Side-chain recognition between an antibody Fv and protein YffB

The starting design was an antibody Fv for which modelling found no reliable placement on its target, protein YffB from Alphaproteobacteria. Every binding effect described here, like every structure, was predicted by computation rather than measured.

Target sequence: MVTLYGIKNCDTMKKAWSWLDAHEISYTFHDYRVSGIDKPKLEAWCRELGWEKVLNKGSTTFRELPEADRQGLDEKKAIALMLAQPTMIKRPVLDLGDRRILAFKPDVYAAAFSRAR

Starting design: VH: EVQLVQSGAEVKKPGESLKISCKGSGYDSKLRSIGWVRQMPGKGLEWMGIIHPADSVIRYSPSFQGQVTISADKSITTAYLQWSSLKASDTAMYYCARVEVRYGRPLFALWGQGTLVTVSS VL: DIVMTQTPLSSPVTLGQPASISCRSSQSLLGYFGVNFLSWLQQRPGQPPRLLIYEASKRASGVPDRFSGSGAGTDFTLKISRVEAEDVGVYYCMQYLQIPGTFGGGTKVEIK

Co-folded model of the target and the binder:
């Protein structure tokens, strides 16, 4: 099962789902603002990808945190921040079941769904 | 204009195998997902399964898992529905439908004309 | 599986009068992007199904505007504002939010 994670009001998200639709890839969409994210899933992503890549320091939510909250980051603190405010999680995250792909790049998505016939 | 053309009606005996086809025509389309639907005589519509040729994913309804085989050729212009051993209860009209993915979900947008399969002893 | 329940089973209608068909789902069909993943199909006698309505309320290409869809969540309605002879047939709702997709049991529209 393919799951696309993120938020719906983001230009990169629109590029990602438009690419998936145009290439007839079925997926479910998980909106961080509607459903948040569960802790075991976020922990698994951080183990797979590294918390530094999963945490979106470029998000408005992160930049608006108090300075003390933005300093001394480690995996535990990053997970706590993202659970509290899921808009700090990178977007899109494409979950292929066996692995996750961060960000949208058409050639990376194309390679993920390419098959010899 | 895109059309779906299904293979002709079949009259078979129980125990025989059968493979029916659904072929797309019209504009050059890359990969096309196809769904299959059964309609038993005088009954409603039953969702059987879908094939996504782009990633070779096939999904069956639990009622049809292991009962039929859905496949497609490598050009992804023809989809197939196949039985290894037909039963009288397989007597039905079988439709294919072209899937249009909208917001990640498979809309059955365009329907073939149907293939009548009659299985009688 | 999402169970789809249609009412009525049969809708005899006088030509030129309205018809209304109800579809209820066992789970909300309001899903991704605020979209309701509900379609309506028409099957005229001896013909394959034809898509009428998708996303609960959008008419498919070539479908007359006397057909309209409404509803959200678990409750949906197909209306024919003025029934014509060519509208005779069986109408099905279909959810396409989850796999497997599922159909309602159908509603036969006939001229009385």
């Amino acid at each position: 099962m393919v799951t696309l994670y993120g938020i719906k009001n983001c230009d990169t998200m629109k590029k990602a789902w438009s690419w998936l639709d145009a290439h007839e890839i079925s997926y479910t969409f998980h909106d961080y603002r509607v459903s948040g994210i569960d802790k075991p899933k976020l922990e698994a992503w951080c183990r797979e990808l590294g918390w530094e890549k999963v945490l979106n320091k470029g998000s408005t939510t992160f930049r608006e945190l108090p300075e003390a909250d933005r300093q001394g980051l480690d995996e535990k603190k990053a997970i706590a921040l993202m659970l509290a405010q899921p808009t700090m999680i990178k977007r899109p995250v494409l979950d292929l079941g066996d692995r996750r792909i961060l960000a949208f790049k058409p050639d990376v998505y194309a390679a993920a769904f390419s098959r010899a016939r | 204009e895109v059309q779906l053309v299904q293979s002709g009606a079949e009259v078979k005996k129980p125990g025989e195998s059968l493979k029916i086809s659904c072929k797309g025509s019209g504009y050059d389309s890359k990969l096309r997902s196809i769904g299959w639907v059964r309609q038993m005589p005088g009954k409603g519509l039953e969702w059987m399964g879908i094939i996504h040729p782009a990633d070779s994913v096939i999904r069956y309804s639990p009622s049809f898992q292991g009962q039929v085989t859905i496949s497609a050729d490598k050009s992804i212009t023809t989809a197939y529905l196949q039985w290894s051993s037909l039963k009288a209860s397989d007597t039905a009209m079988y439709y294919c439908a072209r899937v249009e993915v909208r917001y990640g979900r498979p809309l059955f947008a365009l329907w073939g004309q149907g293939t009548l399969v009659t299985v009688s002893s | 599986d999402i169970v789809m329940t249609q009412t009525p089973l049969s809708s005899p209608v006088t030509l030129g009068q309205p018809a209304s068909i109800s579809c209820r789902s066992s789970q909300s069909l309001l899903g991704y992007f605020g979209v309701n993943f509900l379609s309506w199909l028409q099957q005229r006698p001896g013909q394959p199904p034809r898509l009428l309505i998708y996303e609960a309320s959008k008419r498919a290409s070539g479908v007359p505007d006397r057909f309209s869809g409404s509803g959200a969540g678990t409750d949906f309605t197909l209306k024919i504002s003025r029934v014509e002879a060519e509208d005779v047939g069986v109408y099905y709702c279909m959810q396409y939010l989850q796999i497997p997709g599922t159909f309602g049991g159908g509603t036969k529209v006939e001229i009385k």

Each round compared a single swap with the working design, the best variant up to that point. Binder residues carry a VH or VL label, and numbering runs sequentially along each chain instead of following an antibody scheme.

Round 1. The swap was R to Y at position 32 of VH, in CDR-H1, where no contacts could be assigned to the arginine. It was predicted to diminish binding and was dropped. The placement stayed uncertain, leaving no structural explanation.

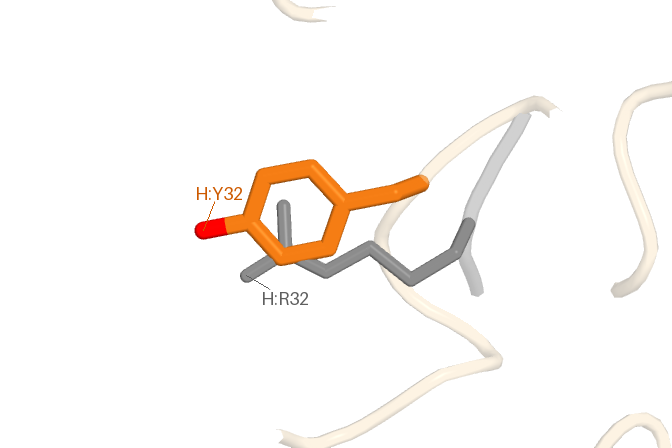
R to Y at VH position 32, with the old binder overlaid on the new pose, the old side chain gray and the new one orange; target residues, blue elsewhere, are too distant to appear. These views use one predicted model apiece and draw its polar contacts as dashes; the text goes by what most predictions agree on, which may be fewer bonds.

Round 2. In CDR-H2, V went to L at position 57 of VH, another site with unknown partners. The calculation favored this variant, which became the working design. The Fv now had a definable pose, but the leucine made no consistent contact with the target, so direct packing did not explain the gain.

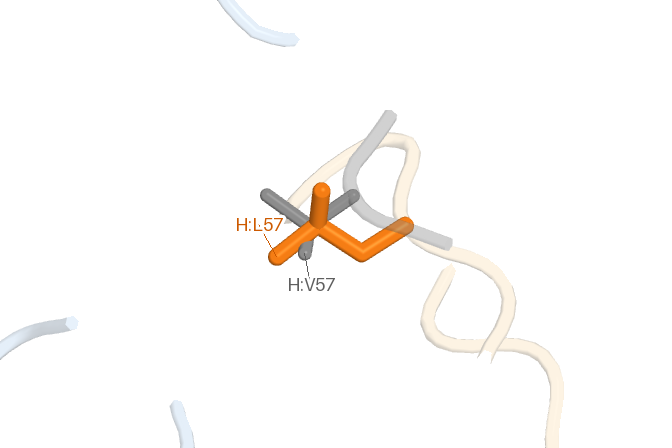
V to L at VH position 57, with no target residue near enough to draw.

Round 3. Next came F to M at position 33 of VL, in CDR-L1, whose ring lay against target W17, Y27 and F29. The swap was expected to hurt badly, and phenylalanine stayed. The variant could not be placed reliably, suggesting that a flexible chain was a poor substitute for a flat ring among these aromatics.

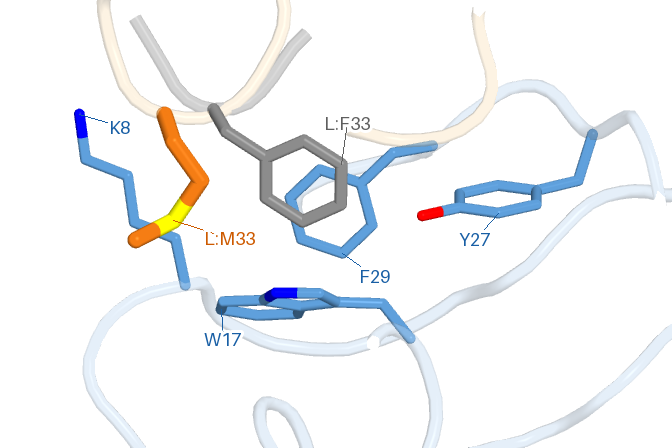
F to M at VL position 33, overlaid on the earlier pose beside target K8, W17, Y27 and F29.

Round 4. The same ring, facing the same aromatic cluster, was enlarged by F to W at position 33 of VL. This was strongly disfavored by the calculation and set aside. Again no dependable pose emerged. Aromatic character alone seemed insufficient, perhaps because the indole was too bulky for the space.

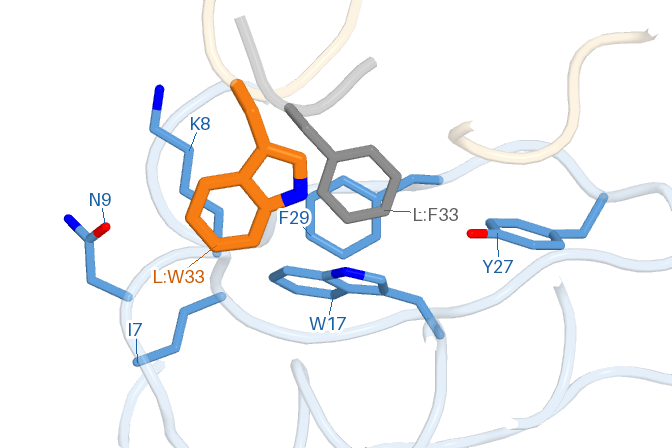
F to W at VL position 33, overlaid on the earlier pose near target K8, W17, Y27 and F29.

Round 5. H to L at position 52 of VH replaced a CDR-H2 histidine that only grazed target E24 and S26. It was predicted to boost binding greatly and joined the working design. Leucine packed against target S26, while VH D55 gained packing on target I25 and hydrogen bonds to the backbone and side chain of S26. The leucine probably let the loop settle closer, bringing its polar neighbor into reach.

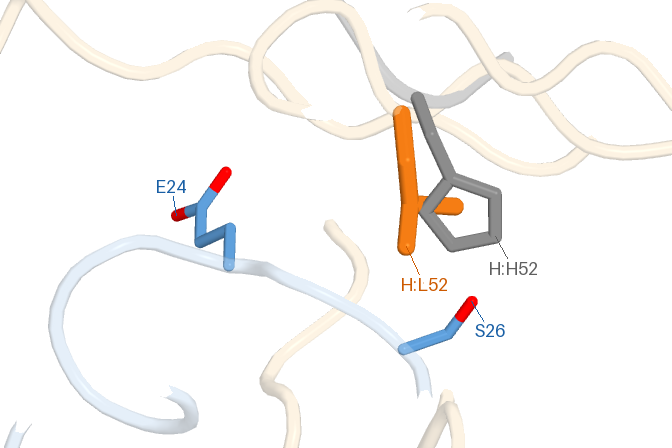
H to L at VH position 52, with target E24 and S26.

Round 6. In CDR-H3, R to S at position 105 of VH exchanged an arginine that hydrogen-bonded to the backbone of target Y27. Predicted binding fell sharply, so arginine was retained. Serine found no lasting contact, and hydrogen bonds from VH D55 to target S26 and from the VL F33 backbone to target K8 also disappeared. The long arginine may have steadied the wider interface.

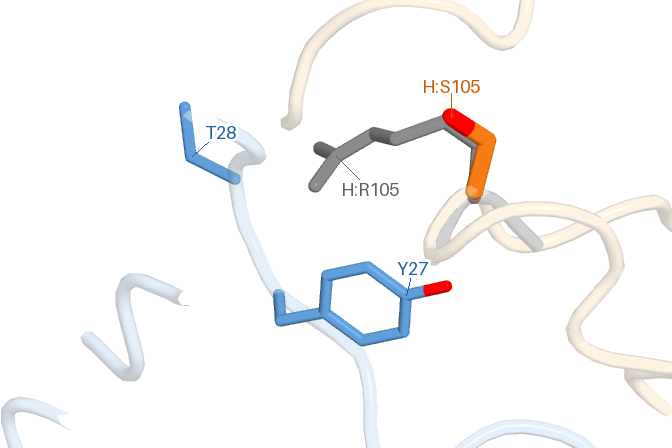
R to S at VH position 105, with target Y27 and T28.

Round 7. F to M at position 33 of VL was tried with VH L52 present. The phenylalanine now combined its packing on target W17, Y27 and F29 with a backbone hydrogen bond to target K8. The calculation heavily disfavored the swap, and it was discarded. The pose became uncertain, so the improved CDR-H2 apparently could not compensate for the missing ring.

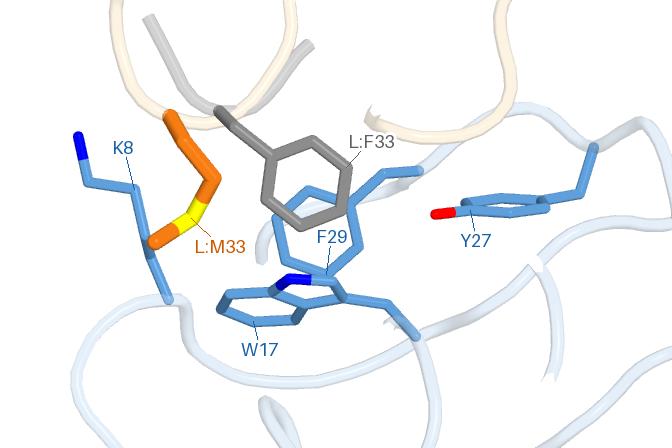
F to M at VL position 33, superimposed on the earlier pose with target K8, W17, Y27 and F29.

Round 8. V to I at position 101 of VH lengthened a CDR-H3 side chain resting on target D21, E24 and I25. It was expected neither to help nor to hurt, and valine remained. Isoleucine kept those contacts and reached target S26, suggesting room for an extra carbon but little reward for it.

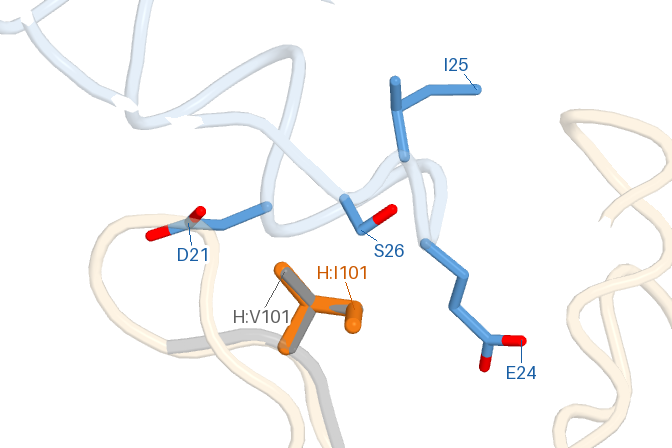
V to I at VH position 101, with target D21, E24, I25 and S26.

Round 9. The adjacent arginine, which merely brushed target D21, underwent R to S at position 102 of VH. This was predicted to diminish binding severely and was not kept. Serine held no stable contact, the Fv shifted, and the VL F33 backbone lost its hydrogen bond to target K8. Attraction between the arginine and the acidic target D21 may have mattered more than their slight contact implied.

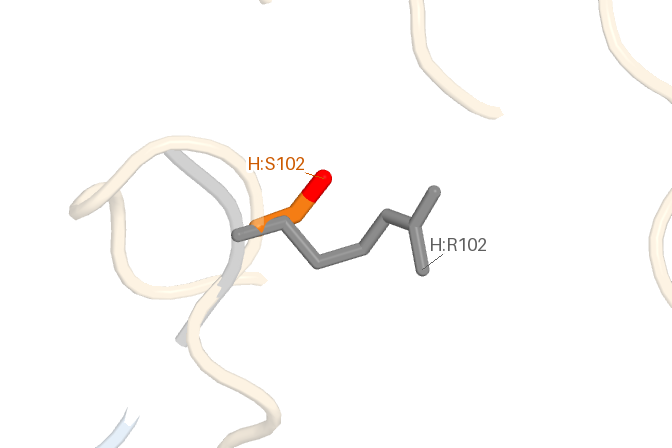
R to S at VH position 102, with the old binder overlaid on the new pose and no target residue close enough to show.

Round 10. Y to L at position 32 of VL changed a CDR-L1 tyrosine lying against target T28 and F29. A large predicted loss of binding kept tyrosine in place. Leucine touched target F29 and V34 but not T28, and the hydrogen bond between VL F33 and target K8 vanished. The broad ring likely helped position its neighbor.

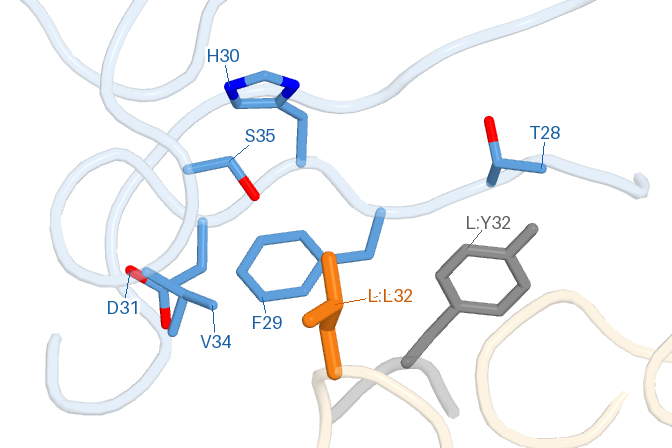
Y to L at VL position 32, with target residues including T28, F29 and V34.

Round 11. The swap R to H at position 102 of VH revisited the arginine at the edge of target D21. It was expected to hurt substantially and was left out. No reliable pose was found. Histidine is shorter and mostly uncharged at neutral pH, so it plausibly lacked both reach and attraction.

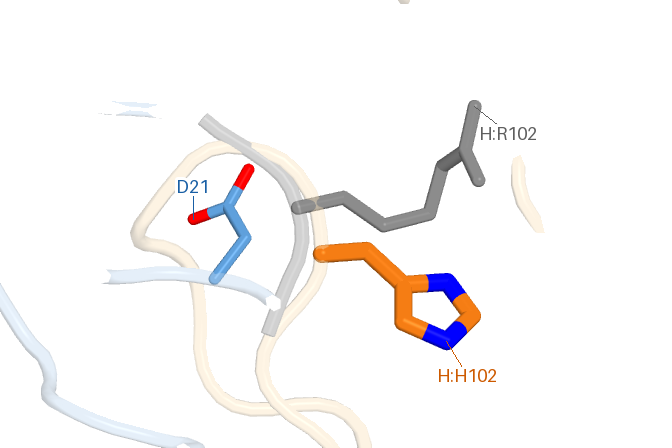
R to H at VH position 102, with target D21.

Round 12. D to Q at position 55 of VH replaced the CDR-H2 aspartate that packed on target I25 and F113 and hydrogen-bonded to the backbone and side chain of target S26. Favored by the calculation, it entered the working design. Glutamine packed on target I25 and S26 and kept the backbone bond, giving up the side-chain bond and the F113 contact. Meanwhile, the VH G104 backbone gained a hydrogen bond to target S26. A longer, neutral amide may have better suited a surface that included the acidic target E24.

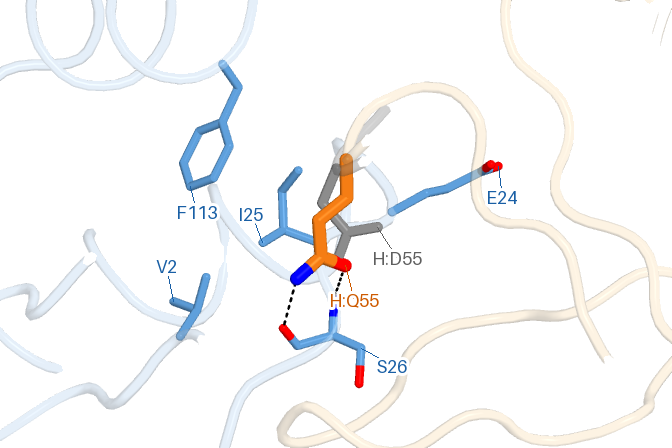
D to Q at VH position 55, with target V2, E24, I25, S26 and F113.

Round 13. R to Y at position 105 of VH put a ring in place of the arginine bonded to the backbone of target Y27. The swap was predicted to diminish binding markedly, and arginine stayed. Tyrosine only skimmed target Y27 and T28. Together with the serine result, this suggested a need for a far-reaching hydrogen-bond donor of suitable geometry, which bulk could not replace.

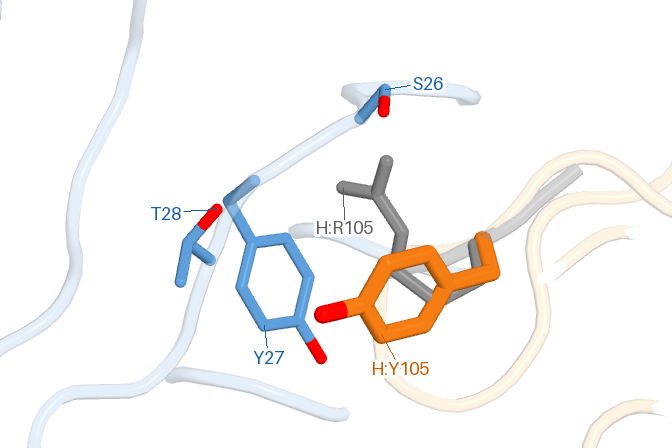
R to Y at VH position 105, with target S26, Y27 and T28.

Round 14. In CDR-H2, S to D at position 56 of VH altered a serine in glancing contact with target A116 and R117. The calculation was essentially indifferent, and the working design stood. Aspartate rested on target A116 without forming a salt bridge to R117, which may explain why the charge added little.

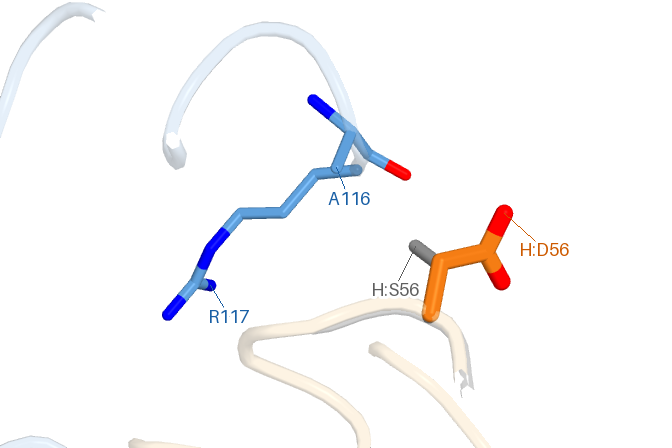
S to D at VH position 56, with target A116 and R117.

Round 15. V to I at position 101 of VH was repeated alongside VH Q55, with the valine still against target D21, E24 and I25. Predicted binding was about the same, so valine was kept. Isoleucine again added contact with target S26, apparently without useful extra packing.

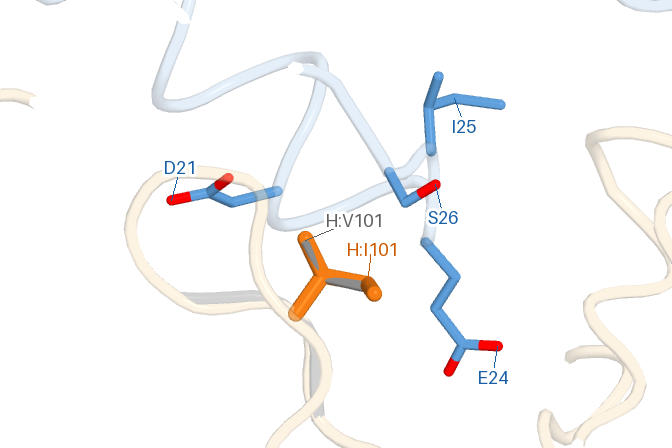
V to I at VH position 101, beside target D21, E24, I25 and S26.

Round 16. R to K at position 102 of VH exchanged the arginine lightly touching target D21. No appreciable change in binding was expected, and the working design kept arginine. Lysine made similarly faint contact with target D21. Its tolerance, unlike that of serine or histidine, pointed to a long, positively charged side chain as the likely requirement.

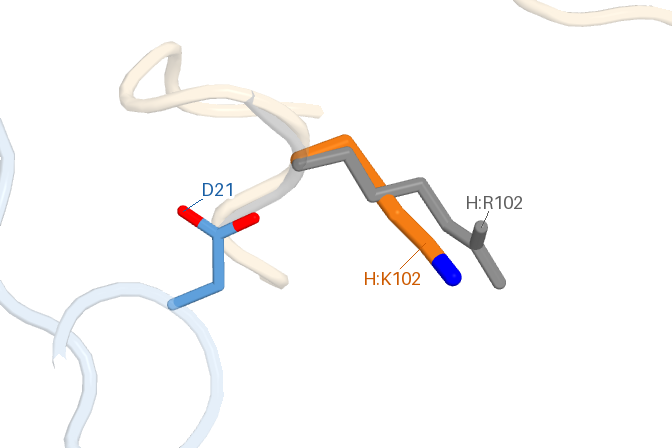
R to K at VH position 102, with target D21.

The best design overall came from round 12 and carried three VH swaps: V to L at position 57, H to L at position 52 and D to Q at position 55. It was predicted to bind far better than the start, with a confidently modelled interface.

Final design: VH: EVQLVQSGAEVKKPGESLKISCKGSGYDSKLRSIGWVRQMPGKGLEWMGIILPAQSLIRYSPSFQGQVTISADKSITTAYLQWSSLKASDTAMYYCARVEVRYGRPLFALWGQGTLVTVSS VL: DIVMTQTPLSSPVTLGQPASISCRSSQSLLGYFGVNFLSWLQQRPGQPPRLLIYEASKRASGVPDRFSGSGAGTDFTLKISRVEAEDVGVYYCMQYLQIPGTFGGGTKVEIK

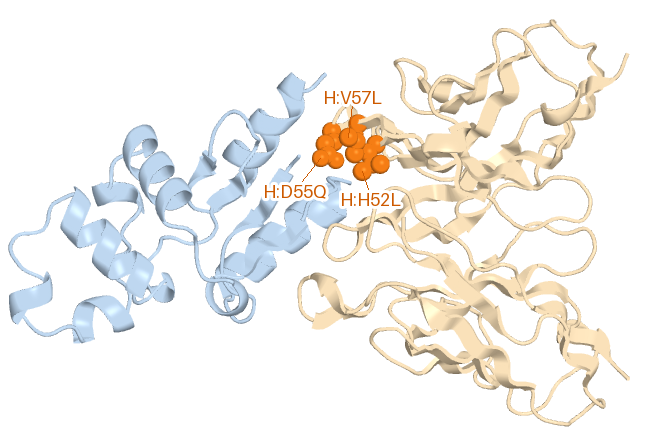
The final complex, with the target pale blue, the binder pale orange and side chains differing from the start as orange spheres.

The predictions favored a binder that gripped the target loop from E24 to Y27, along with helical W17 and D21 and strand residues T28 and F29. Aromatic rings served one side: VL F33 against target W17, Y27 and F29, and VL Y32 against target T28 and F29. In CDR-H3, the preferred residues were arginine at VH 105 for the target Y27 backbone, arginine or lysine at VH 102 near target D21, and valine or isoleucine at VH 101. In CDR-H2, they were leucine at VH 52 and glutamine at VH 55 beside target S26, plus leucine at VH 57 for reasons the contacts did not reveal.

Other modelled contacts went untested. Target E24 formed hydrogen bonds with VH S33 and a salt bridge with VH R98, VH Y103 lay on target W17, and the VH G104 backbone bonded to target D21, S26 and Y27.

The calculations argued against methionine or tryptophan at VL 33, leucine at VL 32, serine or tyrosine at VH 105 and, in the starting design, tyrosine at VH 32. They also disfavored serine or histidine at VH 102, where a long cationic side chain appeared to matter despite scarcely touching the target.